# Fitting a minibinder to a PilZ domain-containing protein

An arginine on a target loop stands out at this site, touching both helix 2 and helix 3 of a 91-residue minibinder. The target is a PilZ domain-containing protein from Erythrobacteraceae. All structures and outcomes here are computed, and none comes from an experiment.

Target sequence: MERIPQSAPDFDQDRRRVDRAIRTFRAACIEIDGKAFTVTMKDFSRHGCGFDGKVPISRGDTVRYRWGNRPFVVANVMWVDGTRFGLENERPYDPGSERGFPYRAVRIPFEQEAAIYIAGRSIEGSAINIAQKGLCVSVTERVPPGNLSTIEIGGKVFENTTLRWTKGAQAGFALNKPMSIPDLAKFTNDA

Starting binder: LPEDLKKLSKEELKMFPQMLRAMVITAREIEKAYKKGDKEAFGELLKEFVQFDQNLKNTMPEEFVKAVEKRVKERLPQEIVDIIFNAVRRA

Co-folded model of the target and the binder:
């Protein structure tokens, strides 16, 4: 005889399962009045997402958000409770496409002066975006390949970074140590 | 403050109860689906837990992850712990 579990609260009714929010834990980008912030996505469904993060948001606002490498989704703020808030998507989004989706760190647009120290030289630049595992910088001169770099942005030092790609004046670096969501949020949201 | 939590930053400590609660709730839903014999719900919830655990490992330091997983394990029957964390290990 097959051992069968007794019950689960939300799975006795198939209709509720179809509309159920999927609990998750990933960094997301929310754009409010043209400025990007890092927040934690706590759950999602085709109708919207629940978030945690201290951001300048009020019930009734229209904002846009994204996670991973996905395009922005336009949504309305339905509720705010301290640092928690919920969004309702303007158009339904199919959450089934997220099952089996591997974690991909979202990139947060971020503008600040950067200094790149490599091979005994100092190269000036400007940060373009940041993610938990990477940093994109616009540079004033070519970054030589094959060396570890130290990048300083706003007093924060990223040691032992690795140049991964260049495109025009842009250079992409891999961080030696991935940032946690709180570290990323502190860096992007407090700037 | 328990010893394993003393290593966490102030911001990490604020997130800890939320993440723990989310994982415990999901794990208890897995247990209920398991006991009910609802194989579809069990499979879907187990995938959700595994994905949440992977996200946790990709977003937080090792000491945070270990502290959360320890407390999830403490709150469930051993049979359920074995089922859930075998799935986590195979992911």
């Amino acid at each position: 005889m097959e051992r069968i579990p007794q019950s689960a609260p939300d799975f006795d009714q198939d209709r509720r399962r179809v509309d159920r929010a999927i609990r998750t834990f990933r960094a997301a980008c929310i754009e409010i009045d043209g400025k990007a912030f890092t927040v934690t996505m706590k759950d999602f469904s085709r109708h919207g997402c629940g978030f945690d993060g201290k951001v300048p948001i009020s019930r009734g606002d229209t904002v846009r958000y994204r996670w991973g490498n996905r395009p922005f989704v336009v949504a309305n703020v339905m509720w705010v409770d301290g640092t928690r808030f919920g969004l309702e998507n303007e158009r339904p989004y199919d959450p089934g496409s997220e099952r089996g989706f591997p974690y991909r760190a979202v990139r947060i647009p971020f503008e600040q002066e950067a200094a790149i120290y490599i091979a005994g030289r100092s190269i000036e630049g400007s940060a373009i975006n940041i993610a938990q595992k990477g940093l994109c910088v616009s540079v004033t001169e070519r970054v030589p390949p094959g060396n570890l770099s130290t990048i300083e942005i706003g007093g924060k030092v990223f040691e032992n970074t690795t140049l991964r790609w260049t495109k025009g004046a842009q250079a992409g670096f891999a961080l030696n140590k991935p940032m946690s969501i709180p570290d990323l949020a502190k860096f992007t949201n407090d700037a | 403050l328990p010893e394993d939590l003393k290593k966490l930053s102030k911001e990490e400590l604020k997130m800890f109860p939320q993440m723990l609660r989310a994982m415990v709730i999901t794990a208890r839903e897995i247990e209920k689906a398991y006991k009910k014999g609802d194989k579809e719900a069990f499979g879907e919830l187990l995938k959700e837990f595994v994905q949440f655990d992977q996200n946790l490992k990709n977003t937080m330091p090792e000491e945070f992850v270990k502290a959360v997983e320890k407390r999830v394990k403490e709150r469930l029957p051993q049979e359920i712990v074995d089922i859930i964390f075998n799935a986590v290990r195979r992911a």

That arginine is target Arg23. Its neighbor on the loop, Phe25, rests against binder residues including Met15, Phe52, Leu56 and Met60. Each round makes substitutions in the running best, initially the starting binder, and only those that improve the prediction carry forward.

## Round 1: Ile25Glu

Binder Ile25, on helix 2, only grazes target Arg23. Would Ile25Glu bind better or worse?

Better, by prediction, and it becomes the running best. The glutamate forms a salt bridge with target Arg23 and the pose shifts. Pairing opposite charges probably turns a marginal contact into a useful one.

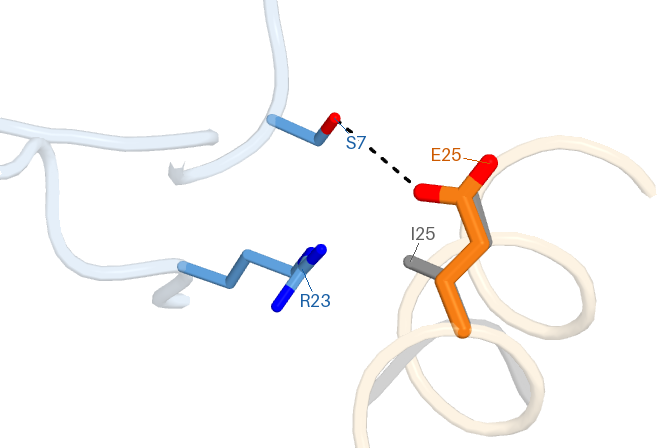
Ile25Glu with target Ser7 and Arg23, showing the old side chain in gray, the new in orange and target residues in blue. Only one of the repeated predictions is pictured each time, with dashes for its possible hydrogen bonds; some don't hold up in repeat predictions, and the text doesn't count them.

## Round 2: Ala22Gln, Thr26Ile and Thr59Glu

On binder helix 2, Ala22 brushes target Arg23 and Thr26 hydrogen-bonds to it. Binder Thr59, on helix 3, contacts target Phe25, Tyr103 and Ile181. Does predicted binding drop with these substitutions?

No, it climbs, and all three carry forward. Binder Gln22 hydrogen-bonds to target Lys42, taking over from binder Gln18, while the new isoleucine lies against target Arg23. Binder Glu59 adds a salt bridge to target Arg26 and hydrogen bonds to target Ala27, Tyr103 and Gln132. That network plausibly helps, but no substitution can take sole credit.

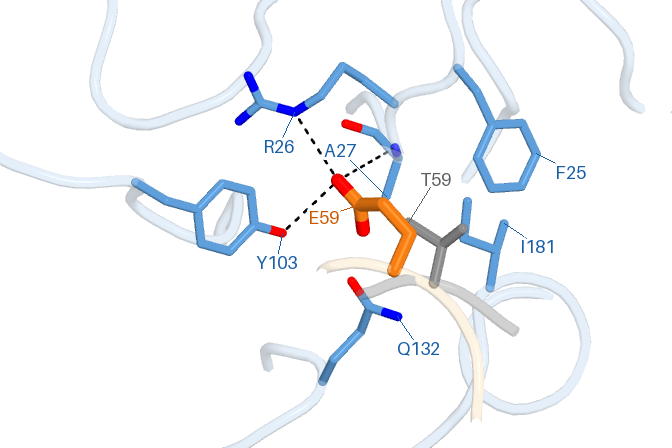
Thr59Glu with target Phe25, Arg26, Ala27, Tyr103, Gln132 and Ile181.

## Round 3: Gln22Glu, Glu48Asn and Asn58Val

Binder Gln22 hydrogen-bonds to target Lys42. On binder helix 3, Glu48 forms salt bridges with target Arg20 and Arg23, and Asn58 touches target Tyr103. Is the modelled binding tighter, looser or the same?

Far looser, with no reliable placement of the binder. Losing the charge of binder Glu48 is a plausible cause, though the other changes may contribute.

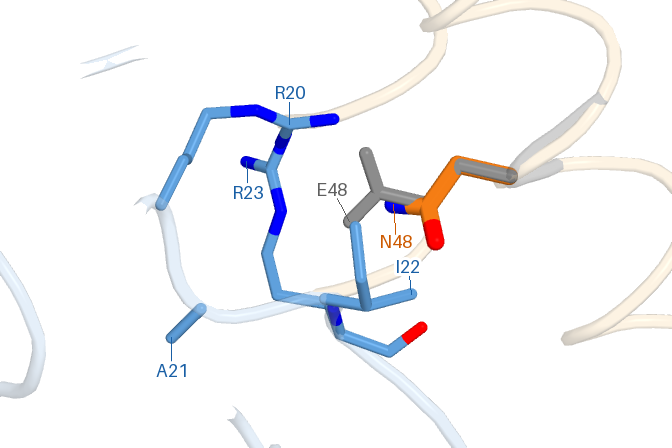
Glu48Asn laid onto the earlier pose, with target Arg20, Ala21, Ile22 and Arg23.

## Round 4: Glu12Asn, Glu40Asp and Glu48Met

Binder Glu12, on helix 2, hydrogen-bonds to target Ser180. On binder helix 3, Glu40 has no consistent partner, while Glu48 pairs with target Arg20 and Arg23. Would the complex be more or less stable?

Much less stable, the prediction says, and its geometry is uncertain. Binder Glu48 again loses its charge, which strengthens that suspicion without isolating it.

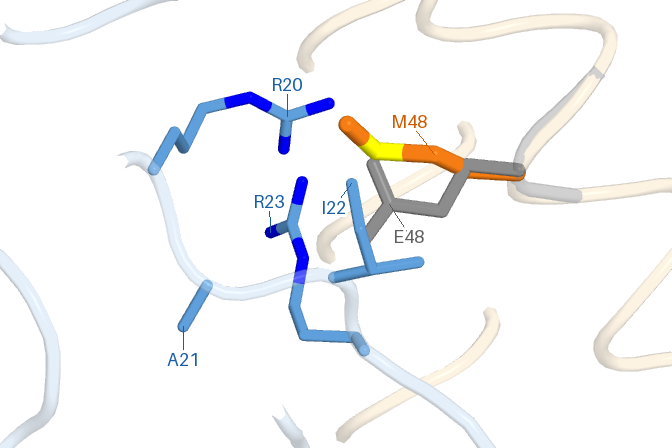
Glu48Met laid onto the earlier pose, with target Arg20, Ala21, Ile22 and Arg23.

## Round 5: Glu25Trp

In the running best, binder Glu25 only just reaches target Arg23. Should Glu25Trp be a priority to make?

No, predicted binding falls sharply, and no dependable pose emerges. Since glutamate outranks both isoleucine and tryptophan, this position seems to prefer negative charge to hydrophobic bulk.

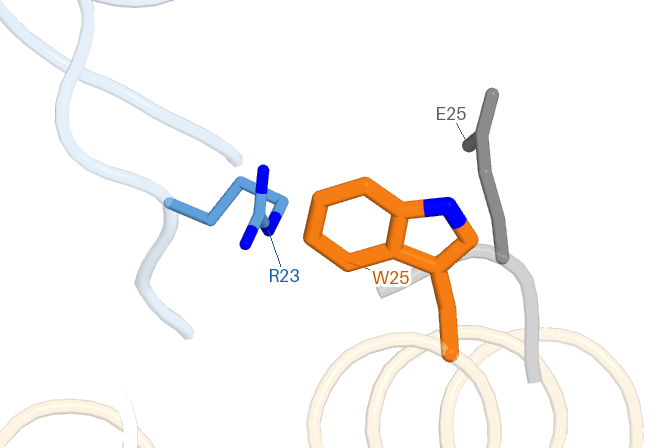
Glu25Trp with target Arg23.

## Round 6: Phe52Leu

Binder Phe52, on helix 3, lies against target Arg23, Thr24 and Phe25. Would Phe52Leu bind better or worse?

Neither; the prediction is about the same, so phenylalanine stays. Leucine still covers target Thr24 and Phe25, and binder Gln22 now touches target Arg23. An aromatic ring appears dispensable here.

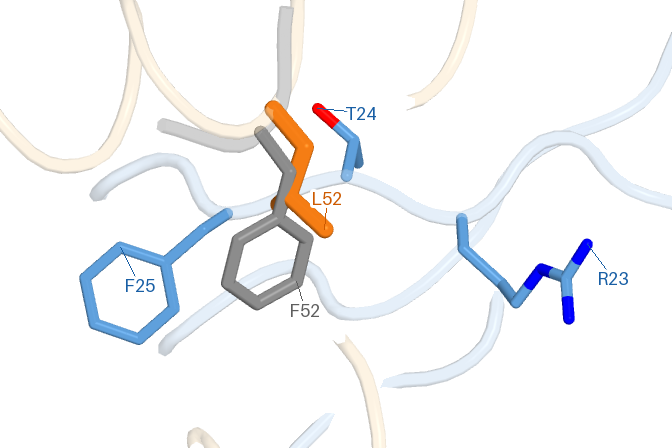
Phe52Leu with target Arg23, Thr24 and Phe25.

## Round 7: Ile26Glu

Binder Ile26 rests on target Arg23. Does predicted binding drop with Ile26Glu?

Yes, it drops. The glutamate gains a salt bridge to that arginine, but binder Glu29 loses its own, and binder Glu48 loses its packing and backbone hydrogen bond there. The added acid probably competes for an already engaged partner.

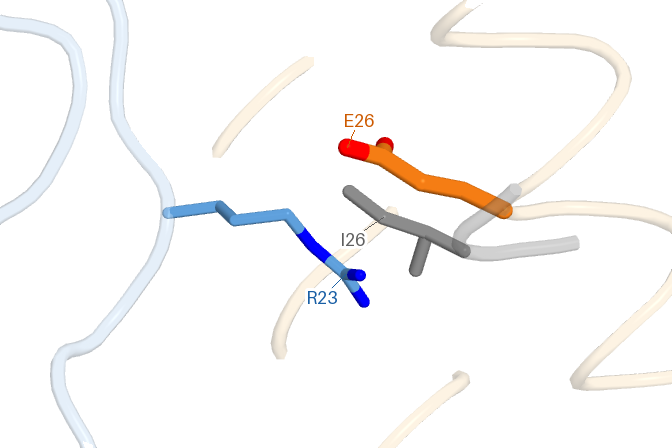
Ile26Glu with target Arg23.

## Round 8: Glu12Ser

Binder Glu12 hydrogen-bonds to target Ser180 but sits near the like-charged target Asp183. Is binding with Glu12Ser tighter, looser or the same?

Looser, as modelled. Serine merely skims target Ser180 and Pro182. Losing the hydrogen bond and packing may outweigh both the relief from repulsion and the salt bridges gained elsewhere.

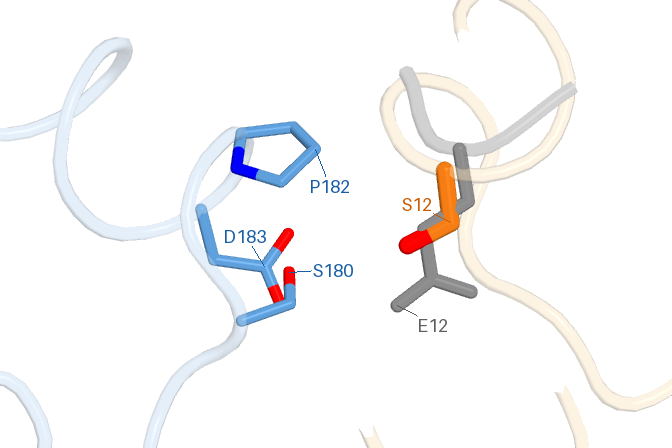
Glu12Ser with target Ser180, Pro182 and Asp183.

## Round 9: Met19Ile, Gln22Asn and Asn58Ser

Binder Met19, on helix 2, touches target Phe25, while binder Gln22 and Asn58 meet target Lys42 and Tyr103, respectively. Would these substitutions make the complex more or less stable?

Far less stable in the prediction, with no trustworthy pose to inspect. Shorter polar side chains might miss their partners, or branched isoleucine might fit poorly, but the effects cannot be separated.

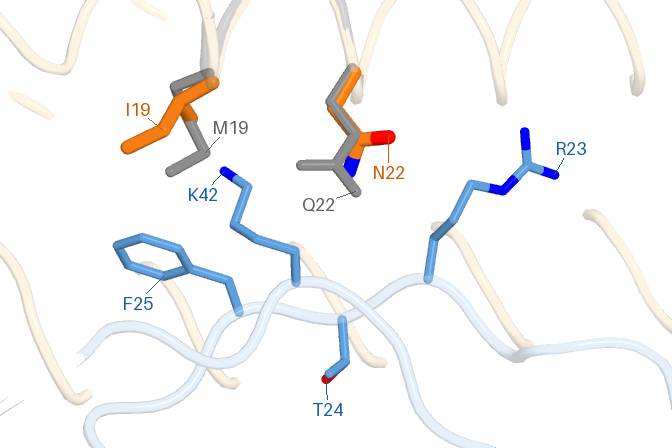
Gln22Asn and Met19Ile laid onto the earlier pose, with target Arg23, Thr24, Phe25 and Lys42.

## Round 10: Met19Ala

Binder Met19 sets a long, flexible side chain against target Phe25. Does Met19Ala deserve priority?

Yes, predicted binding rises, and this becomes the running best. Alanine still touches the ring, and binder Met15 gains contact with target Thr40 and Ile181. The smaller side chain may let its neighbors settle closer.

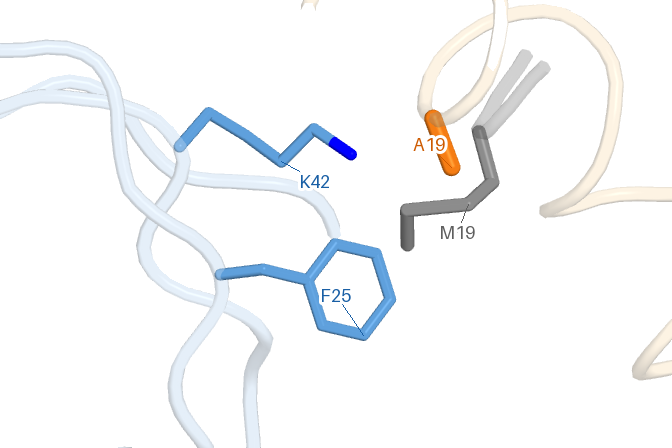
Met19Ala with target Phe25 and Lys42.

## Round 11: Gln18Glu

Binder Gln18, on helix 2, leans on target Lys42. Would Gln18Glu bind better or worse?

Neither; computed binding is about level, so glutamine stays. Glutamate keeps the contact and adds a salt bridge to target Arg84, whose benefit may be offset by the cost of shedding water.

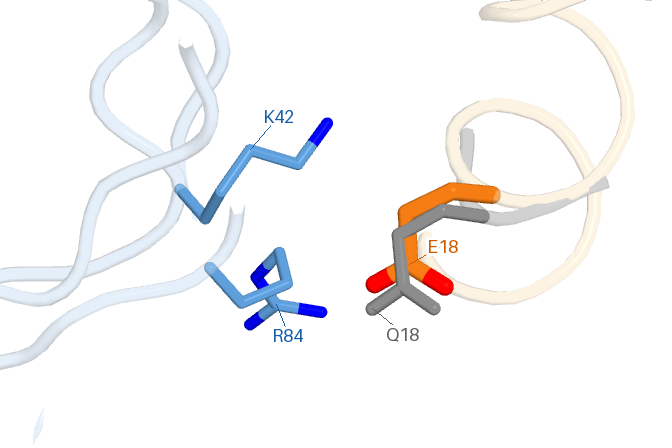
Gln18Glu with target Lys42 and Arg84.

## Round 12: Glu40Trp

Binder Glu40 now makes glancing contact with target Arg17. Does predicted binding drop with Glu40Trp?

Yes, steeply. Tryptophan lies against that arginine, while binder Glu59 loses contact with target Phe25. The contact changes do not readily explain so large a fall.

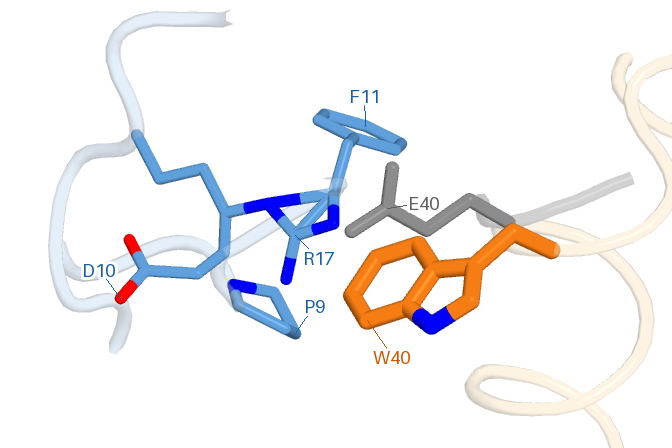
Glu40Trp with target Pro9, Asp10, Phe11 and Arg17.

## Round 13: Glu11Asp, Gln22Met and Glu59Thr

Binder Glu11, on helix 2, touches target Pro182. Binder Gln22 hydrogen-bonds to target Lys42, and binder Glu59 holds the network around target Arg26. Is the variant's binding tighter, looser or the same?

Looser, by prediction, and the pose shifts. The aspartate pairs with target Arg46, the methionine meets a target patch including Met41, Phe44 and Trp67, and the threonine touches target Arg20 and Ile22. The lost polar contacts probably help position the binder.

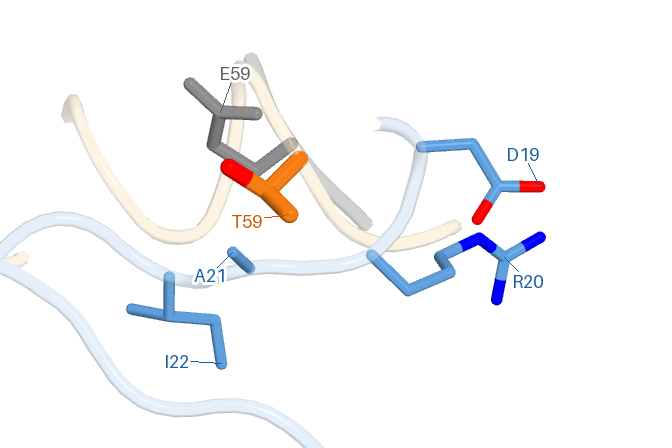
Glu59Thr, with the old binder laid onto the new pose, beside target Asp19, Arg20, Ala21 and Ile22.

## Round 14: Ile26Asp

Binder Ile26 offers target Arg23 a nonpolar surface. Would Ile26Asp make the complex more or less stable?

Much less stable, as computed. Aspartate forms a salt bridge with the arginine, but the pose shifts, binder Ala19 leaves target Phe25, and binder Gln22 loses its hydrogen bonds to target Lys42. Both acids appear to disturb existing contacts, the shorter one at greater cost.

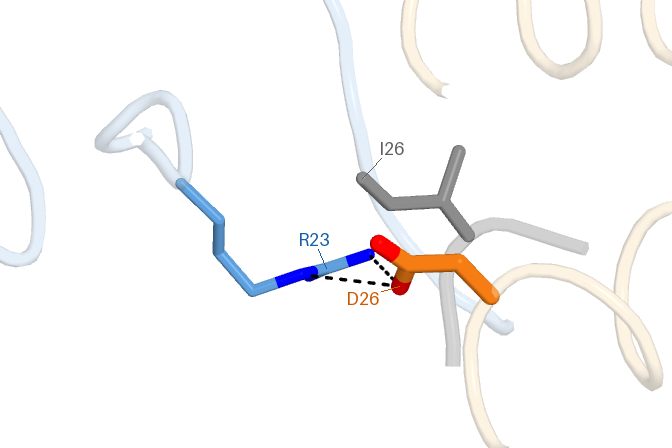
Ile26Asp with target Arg23.

## Round 15: Gln22Met, Ala41Asp and Glu59Gln

Binder Gln22 and Glu59 engage target Lys42 and Arg26, respectively, while binder Ala41, on helix 3, grazes target Arg17. Should this variant be prioritized?

No, predicted binding falls a long way, and the binder adopts a different pose. The methionine again meets the patch around target Phe44, the aspartate pairs with target Lys133, and the new glutamine touches target Ile22. Binder positions 22 and 59 are again implicated, though neither is tested alone.

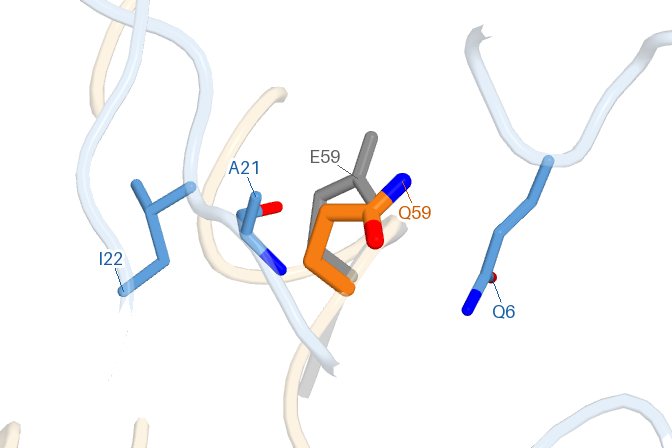
Glu59Gln, with the old binder laid onto the new pose, beside target Gln6, Ala21 and Ile22.

## Round 16: Ala41Leu

Binder Ala41 scarcely reaches target Arg17. Would Ala41Leu bind better or worse?

Neither; the prediction is about the same, and alanine stays. Leucine makes fuller contact with the arginine, which apparently adds little.

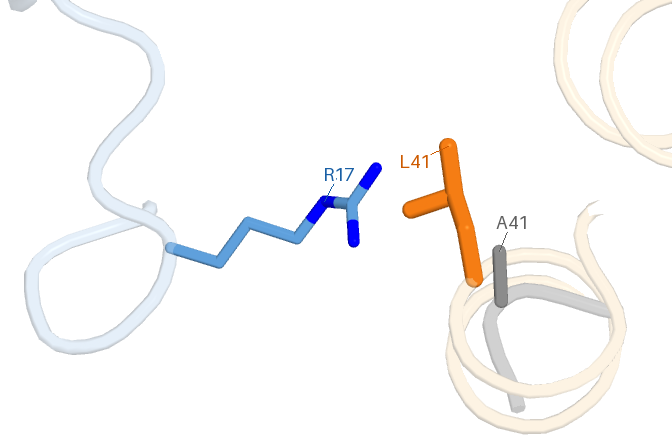
Ala41Leu with target Arg17.

## Round 17: Lys47Arg

Binder Lys47, on helix 3, lies against target Arg99 despite their like charges. Does predicted binding drop with Lys47Arg?

No, it holds steady, and lysine stays. Arginine preserves both the contact and the charge, which likely explains the tie.

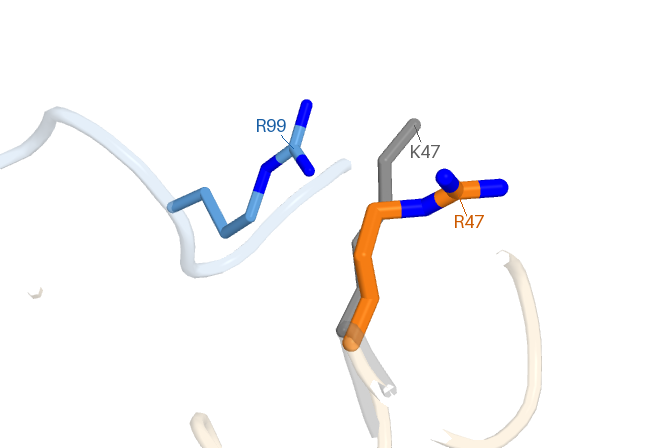
Lys47Arg with target Arg99.

## What this target wants from a binder

The best design comes from round 10 and carries Met19Ala, Ala22Gln, Ile25Glu, Thr26Ile and Thr59Glu. It is predicted to bind far better than the start.

Final binder: LPEDLKKLSKEELKMFPQALRQMVEIAREIEKAYKKGDKEAFGELLKEFVQFDQNLKNEMPEEFVKAVEKRVKERLPQEIVDIIFNAVRRA

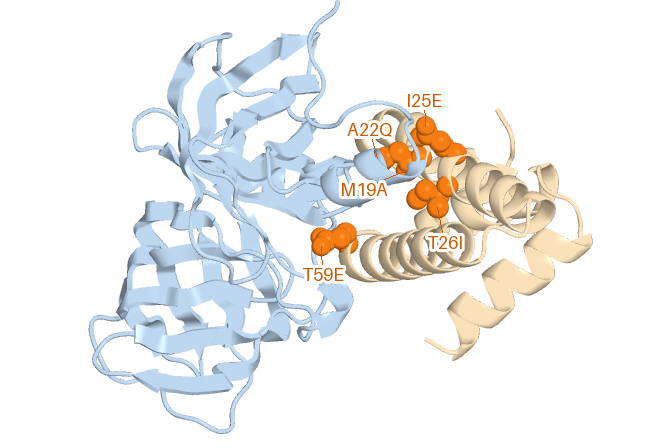
The final complex, with the target pale blue, the binder pale orange and side chains that differ from the start as orange spheres.

The predictions favor carefully placed acids facing this arginine-rich site. Binder Glu25, Glu29 and Glu48 pair with target Arg23, while binder Ile26 supplies nonpolar packing. Binder Gln22 hydrogen-bonds to target Lys42, and binder Glu59 engages target Arg26 and its surroundings, although the evidence for binder positions 22, 48 and 59 comes only from combined substitutions.

Around target Phe25, the modelled interface is largely hydrophobic, using binder Met15, Leu56 and Met60, a small alanine at 19, and phenylalanine or leucine at 52.

In the binder, the predictions argue against acids at 26, tryptophan at 25 or 40, serine at 12, and combinations that replace Gln22, Glu48 or Glu59. They favor a new salt bridge only where the surrounding interface largely survives it.